A nanobody against a Planctomycetia carrier domain

The surface this nanobody covers is mostly helical, with exposed hydrophobic side chains, an adjoining loop and charged residues around the edges. It belongs to a carrier domain-containing protein from Planctomycetia. All structures here are computed, and every verdict on binding comes from a prediction about the interface, not from a measurement.

Target sequence: MRTTDELLEALGNVVRQTFPDRDFPDSVDLDTRAFGDLGLASIDLVVLAERLDAHFGRRLPFGVFLKGLRDRGAEDLSLGDLVAFLQQHAG

Starting nanobody: EVQLVESGGGLVQAGGSLRLSCAASGSVSSNSTMGWYRQAPGKQRVVVASITSGGSTTYSNSVKGRFTISRDNAKNTVYLQMNSLKPEDTAVYYCWLVQGKLELYWGQGTQVTVSS

Predicted complex (target, then binder):
């Protein structure tokens, strides 16, 4: 079973590898926001979803994840949201 | 919710042309951005082109000058005119639509095969 810290580290690495020409913080935490802090655009989530599938070797239900956030009225997502999603579906 | 249906793919010889279409249905906003990405066998998805509701476009460097994205707002349909096709353009082409930060949709894809 992967820990929260291990998933956060993996997620940070995947983000930097996916967008190597972007200026991201050297470190991230569970409160780091994809749009507000990392400056991602909504279309970047399509690319990130594919990279996460490849990293974990399986198709992750990213559409369901995003719908769940929208249903709660969210307008951004945190790396903590992604880690929880990965714990549920990648571990 | 929004549904996207791509069409227009097929087999074409290098140097040829194809026009892809993507019709959006459902709750499409007047402030949406539509576009295309492609995925070749065994490769990562790559964004190809985008167009805003106001008509602003972007293109990846690999397709600039060869591909043209356009949009018919009355039909909620985006088009990709692909000229001077190369074998490297062989991929499944997916339409996408973004109209909110977390409101993002993509279709089932249409195959484009460019033979030498």
């Amino acid at each position: 079973m992967r820990t929260t810290d291990e998933l956060l580290e993996a997620l940070g690495n995947v983000v930097r590898q996916t967008f190597p020409d972007r200026d991201f913080p050297d470190s991230v935490d569970l409160d780091t926001r994809a749009f507000g802090d990392l400056g991602l655009a909504s279309i970047d989530l399509v690319v990130l979803a594919e990279r996460l599938d490849a990293h974990f070797g399986r198709r992750l239900p990213f559409g369901v994840f995003l719908k769940g956030l929208r249903d709660r009225g969210a307008e951004d997502l945190s790396l903590g949201d992604l880690v929880a999603f990965l714990q549920q579906h990648a571990g | 919710e929004v549904q996207l249906v791509e069409s227009g793919g097929g087999l074409v010889q290098a140097g040829g042309s194809l026009r892809l279409s993507c019709a959006a249905s459902g709750s499409v906003s007047s402030n949406s951005t539509m576009g295309w990405y492609r995925q070749a066998p065994g490769k990562q998805r790559v964004v190809v082109a985008s167009i805003t509701s106001g008509g602003s476009t972007t293109y990846s460097n690999s397709v600039k000058g060869r591909f043209t994205i356009s949009r018919d707002n009355a039909k909620n349909t985006v088009y990709l005119q692909m000229n001077s096709l190369k074998p490297e353009d062989t991929a499944v082409y997916y339409c996408w639509l973004v109209q909110g930060k977390l409101e993002l949709y993509w279709g089932q894809g249409t195959q484009v095969t460019v033979s030498s």

Residues are numbered sequentially along each chain, without an antibody numbering scheme. At the start, the nanobody's CDR3 loop lies across target Phe35, Ser42, Ile43, Leu45, Val46 and Leu66 and reaches the stretch from Leu69 to Asp76, while its framework meets Val46, Glu50 and Arg70. Each mutant is built on, and compared with, the best design so far, called the incumbent.

V28I lengthens the nanobody's Val28, a CDR1 residue with no steady target contact. Predicted affinity is about the same, so the starting design stays. Ile28 does not engage the target either. Framework hydrogen bonds to target Glu50 and Arg51 appear and Val98 leaves target Ser42, with no apparent net benefit.

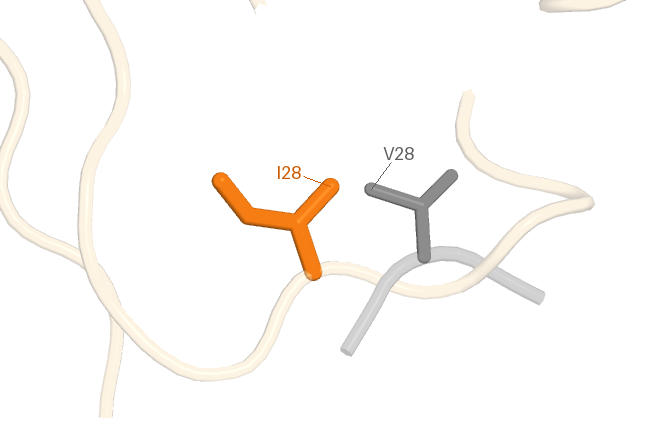
V28I, with the old side chain in gray and the new in orange; target residues, blue in these close-ups, are too distant to be drawn. Only one of the repeated predictions is pictured each time, with dashes for its possible hydrogen bonds; a bond that most other predictions lack is treated as absent in the text.

V98D puts an acid in CDR3, where valine packs against target Ser42. Predicted affinity barely moves, and valine is retained. Asp98 hydrogen bonds to the Ser42 backbone, but the nanobody's Lys101 loses its own bond to that serine, and nearby packing reshuffles. The gains and losses may simply cancel.

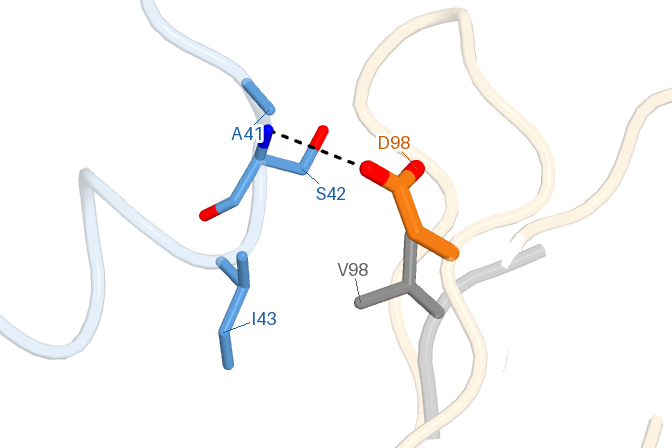
V98D beside target Ala41, Ser42 and Ile43.

L102V shortens a CDR3 leucine that nestles among target Phe35, Leu69, Arg70, Ala74, Glu75 and Asp76, with a backbone hydrogen bond to Arg70. Predicted affinity decreases, and the mutation is dropped. No reliable binding pose emerges. Valine, shorter and branched near the backbone, probably cannot fill this pocket.

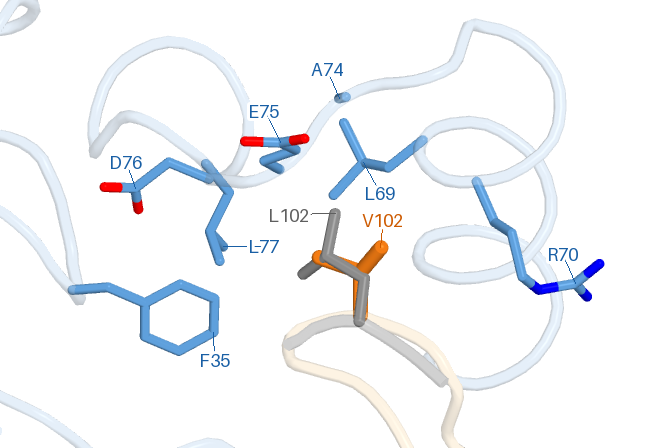
L102V with target Phe35, Leu69, Arg70 and the loop from Ala74 to Leu77.

T58D introduces a negative charge in CDR2, at a threonine that makes no lasting contact with the target. The change is predicted to strengthen binding, and this mutant becomes the incumbent. Asp58 stays clear of the target too, so the contacts do not explain the gain.

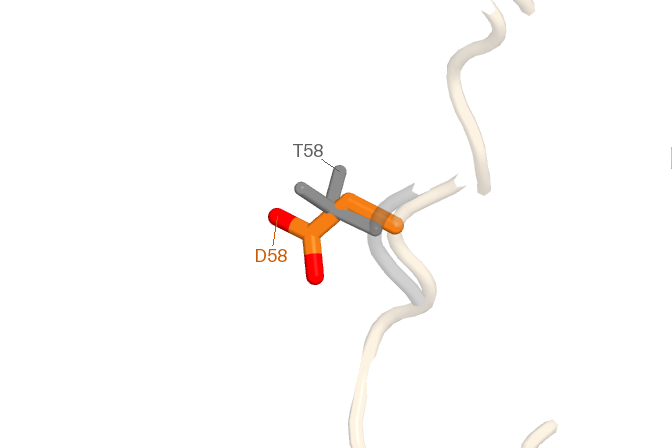
T58D, with no target residue near enough to draw.

L102Y places a ring and a hydroxyl where leucine sits between target Phe35, Leu69 and the Ala74 loop. Predicted affinity is far lower, and leucine stays. The model cannot settle on a pose, which suggests that tyrosine fits poorly with the rest of CDR3 as it stands.

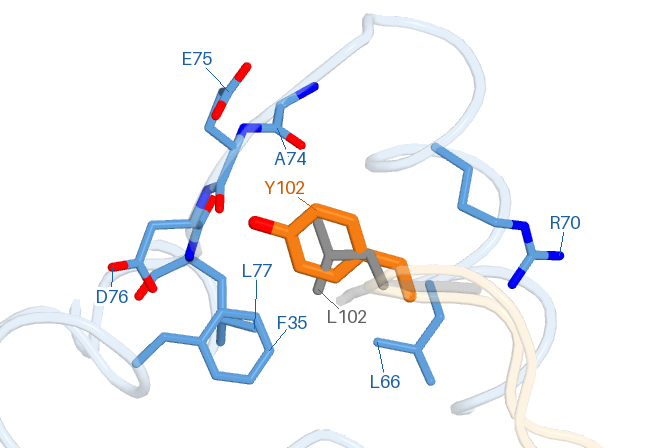
L102Y with target residues including Phe35, Leu66, Arg70 and Ala74.

L102Y and L104F together repeat that substitution and replace a nearby CDR3 leucine, which rests on target Leu45, Val46 and Leu66. Predicted affinity increases, and both mutations are carried forward. Tyr102 packs against Phe35, Leu45, Leu69, Arg70 and Ala74 and hydrogen bonds to the Ala74 backbone, while Phe104 covers Ser42, Ile43, Val46 and Leu66. Among other shifts, the nanobody's Glu1 loses its salt bridge to Arg70.

Only L104F separates this mutant from the previous one, so Phe104 is what makes Tyr102 acceptable, perhaps by changing how the loop is seated. Its value alongside Leu102 is untested.

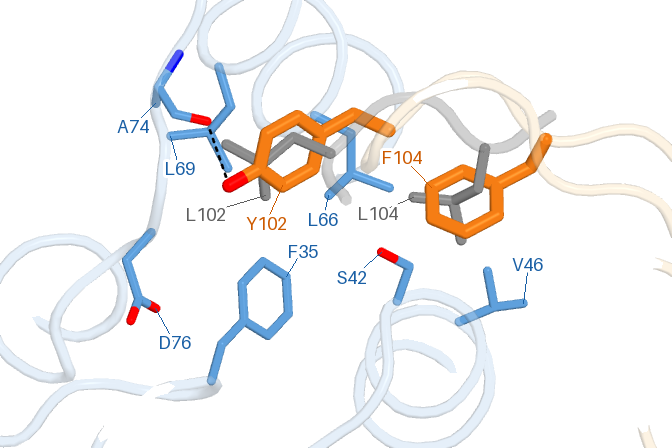
L102Y and L104F with target residues including Phe35, Ser42, Val46, Leu66 and Ala74.

Y102F removes the hydroxyl from the nanobody's pocket residue, which bonds to the backbone of target Ala74. Predicted affinity is higher, giving a new incumbent. Phe102 keeps the tyrosine's packing partners and adds Asp76 and Leu77, and the nanobody's Glu103 forms a salt bridge with target Arg70. A plain ring seems to suit this largely greasy pocket, where a hydrogen bond may not repay the cost of burying a hydroxyl.

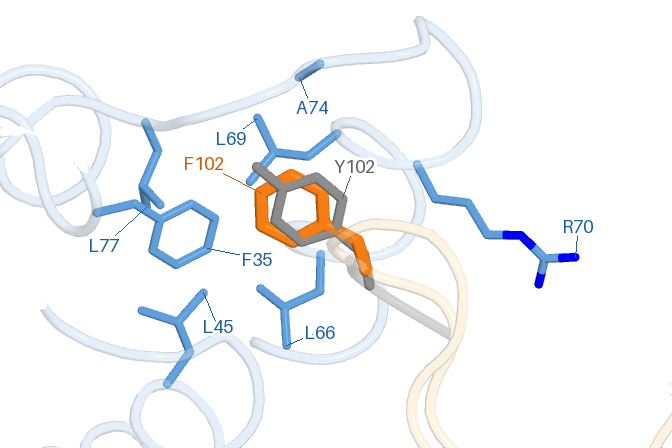
Y102F among target Phe35, Leu45, Leu66, Leu69, Arg70, Ala74 and Leu77.

V98L enlarges the CDR3 valine, which now leans on target Ile43. Predicted affinity decreases sharply, so the incumbent stands. Leu98 touches Ser42 instead, and the nanobody loses both the Glu103 salt bridge to Arg70 and a hydrogen bond from Gln44 to Arg51. Since the smaller aspartate was tolerated earlier, leucine's bulk may be nudging the binder out of position.

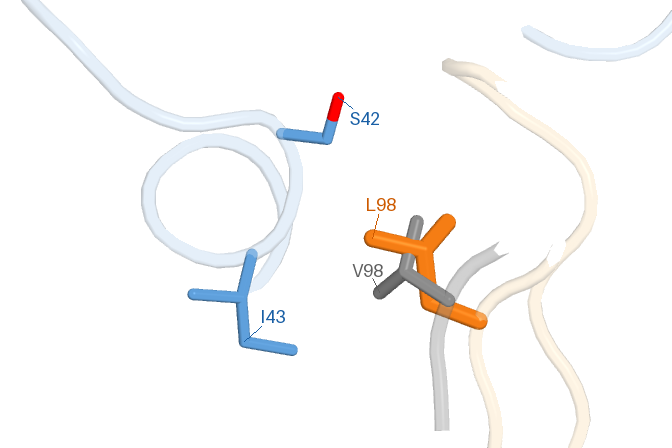
V98L next to target Ser42 and Ile43.

F104Y adds a hydroxyl to the nanobody ring lying on target Ser42, Val46 and Leu66. It is predicted to weaken binding greatly and is set aside. Tyr104 still packs against Val46 and Leu66, and it hydrogen bonds to the Ser42 backbone. The likely problem is a polar group pushed into a snug, nonpolar site, a cost the new bond does not cover.

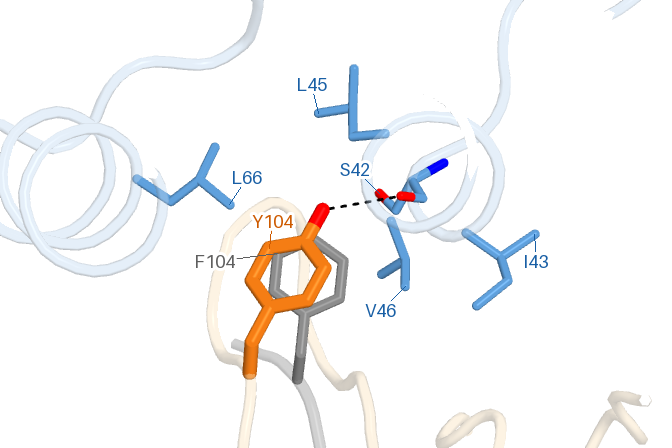
F104Y with target Ser42, Ile43, Leu45, Val46 and Leu66.

W96R and F104M alter two CDR3 aromatics, the tryptophan on target Ile43 and the phenylalanine on Ser42, Val46 and Leu66. Predicted affinity is much lower, and neither is kept. The complex has no dependable pose. Arginine brings charge to a hydrophobic contact and methionine gives up a rigid ring, so either could be responsible.

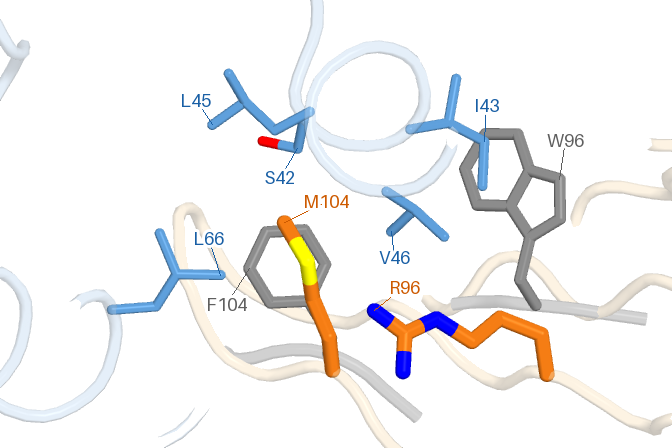
W96R and F104M with target Ser42, Ile43, Leu45, Val46 and Leu66.

K101H replaces a CDR3 lysine that touches target Phe35 and Glu75 and hydrogen bonds to Ser42 through its backbone. Predicted affinity increases, and this mutant takes over as incumbent. His101 has the same partners, so the contacts offer no clear explanation. A compact ring might sit better against Phe35 than a long, flexible chain.

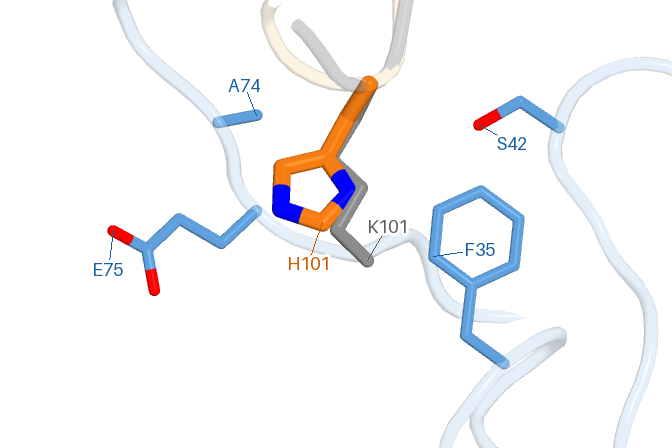
K101H with target Phe35, Ser42, Ala74 and Glu75.

F102R and Y105A change the nanobody's pocket phenylalanine, enclosed by target Phe35, Leu45, Leu69, Arg70 and the Ala74 loop, and a CDR3 tyrosine that grazes Arg70. The pair is predicted to weaken binding severely and is discarded. No convincing pose is found. A positive charge in a hydrophobic pocket beside Arg70 is the natural suspect, though the alanine could contribute.

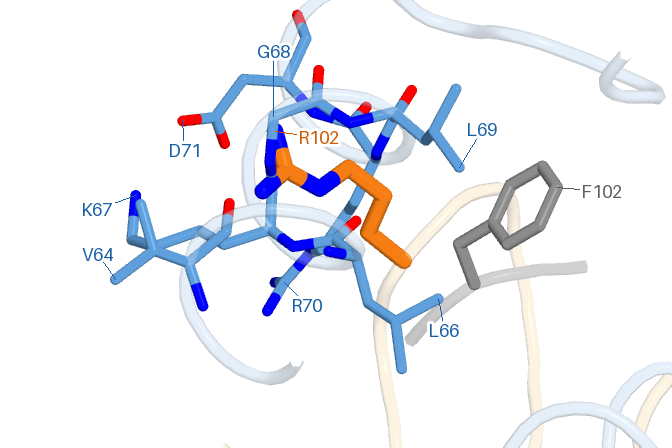
F102R, laid onto the earlier design's pose, with target Val64 and Leu66 through Asp71.

Y105F takes the hydroxyl off that same nanobody tyrosine at the fringe of target Arg70. Predicted affinity is essentially unchanged, and the incumbent remains. Phe105 has no steady target contact. Elsewhere the Glu103 salt bridge disappears, while Phe102 gains a backbone hydrogen bond to Arg70 and packing on Ser42 and Ile43 grows. The hydroxyl appears dispensable.

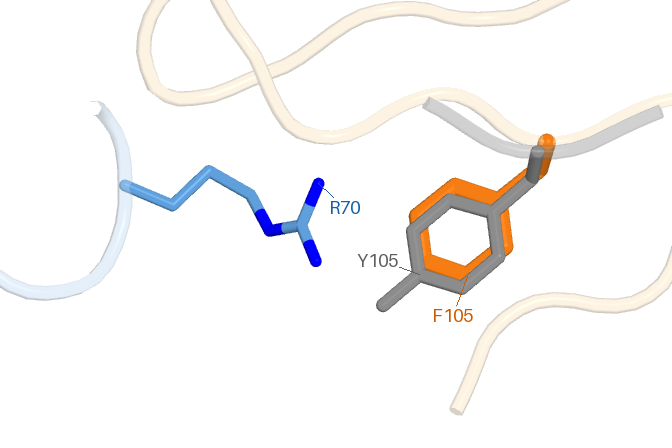
Y105F near target Arg70.

F102L and F104H swap the nanobody's rings in the Phe35 pocket and on the Val46 and Leu66 patch. Predicted affinity falls steeply, so both phenylalanines stay. The pose becomes too uncertain to read. Leucine occupied position 102 in earlier incumbents, which casts suspicion on the polar histidine, but this pair cannot separate the effects.

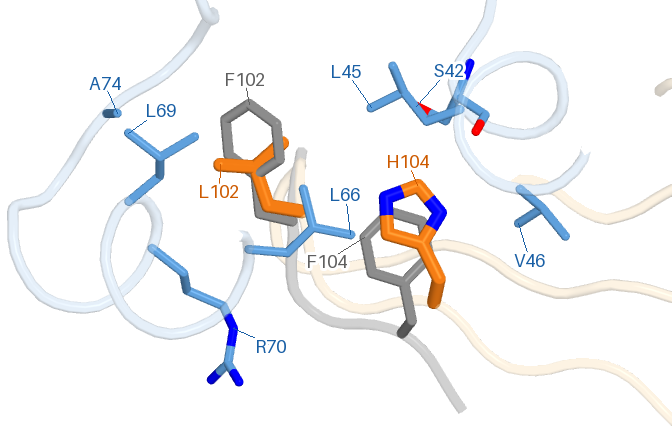
F102L and F104H with target Ser42, Leu45, Val46, Leu66, Leu69, Arg70 and Ala74.

F102I and Y105M put aliphatic side chains in place of the nanobody's ring in the Phe35 pocket and its tyrosine skimming target Arg70. Predicted affinity is far lower, and the incumbent is unchanged. Again there is no trustworthy pose. Isoleucine branches near the backbone like valine and may fill the pocket just as awkwardly, although methionine's share is unknown.

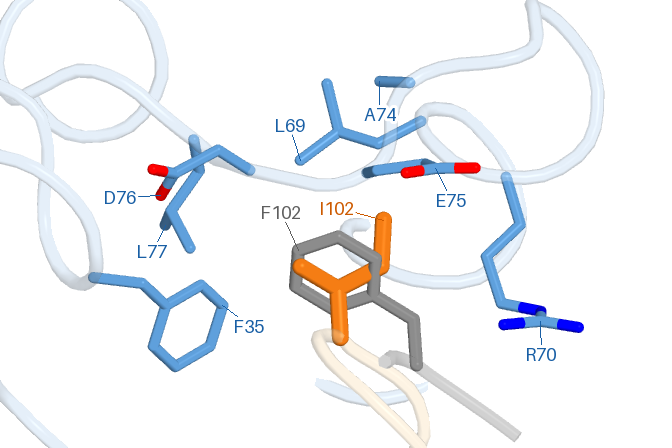
F102I with target Phe35, Leu69, Arg70 and the loop from Ala74 to Leu77.

G100S gives a side chain to a CDR3 glycine that only brushes target Ala74. Predicted affinity decreases greatly, and glycine is kept. With no credible pose, there are no contacts to explain the loss. Glycine can adopt backbone angles that are costly for other residues, and the loop may need that freedom to turn.

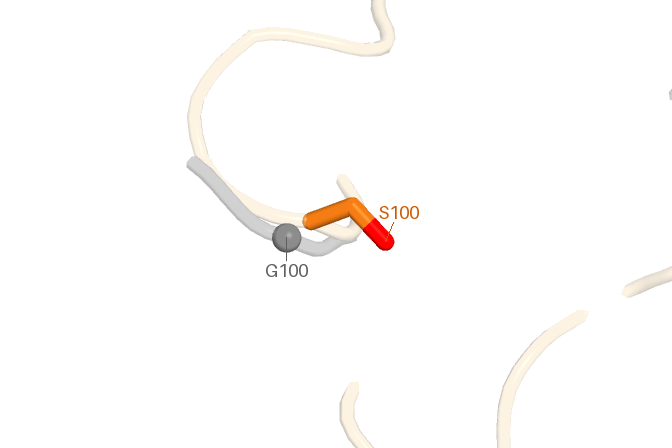
G100S, with no target residue close enough to show.

The best design overall is the K101H mutant, which differs from the start by T58D, K101H, L102F and L104F. Its predicted affinity is far higher than the starting nanobody's, though the modelled interface is only moderately confident.

Final nanobody: EVQLVESGGGLVQAGGSLRLSCAASGSVSSNSTMGWYRQAPGKQRVVVASITSGGSTDYSNSVKGRFTISRDNAKNTVYLQMNSLKPEDTAVYYCWLVQGHFEFYWGQGTQVTVSS

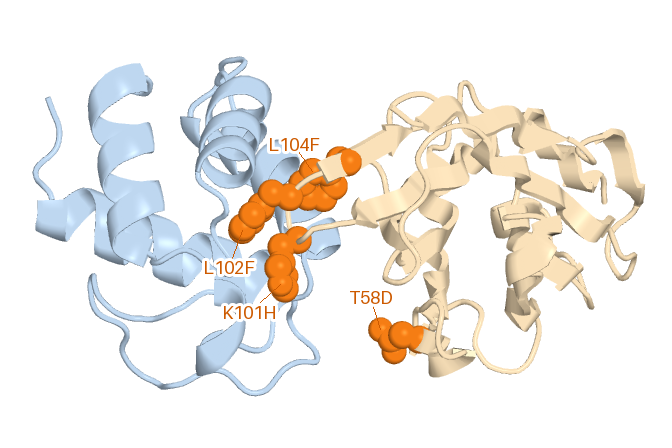
The final complex, with the target in pale blue, the nanobody in pale orange and the side chains that differ from the start as orange spheres.

On this target, the predictions favor a CDR3 that presents two nonpolar rings: Phe102 in the pocket formed by target Phe35, Leu45, Leu69, Arg70 and the Ala74 loop, and Phe104 on target Ser42, Val46 and Leu66. These positions are best chosen together. They also favor His101 beside target Phe35, glycine at 100, a compact residue at 98 and, for unclear reasons, Asp58.

Around that core, the model has the nanobody's Trp96, Val47 and Trp106 covering target Ile43. Polar contacts line the rim, pairing nanobody Glu103, Arg45, Gln44 and Asn61 with target Arg70, Glu50, Arg51 and Asp21, respectively, though their individual worth is untested. The predictions argue against hydroxyls on the two central rings, valine at 102, leucine at 98 and serine at 100. Less certainly, since they come only in pairs, charged or polar replacements at 96, 102 and 104 also look worth avoiding.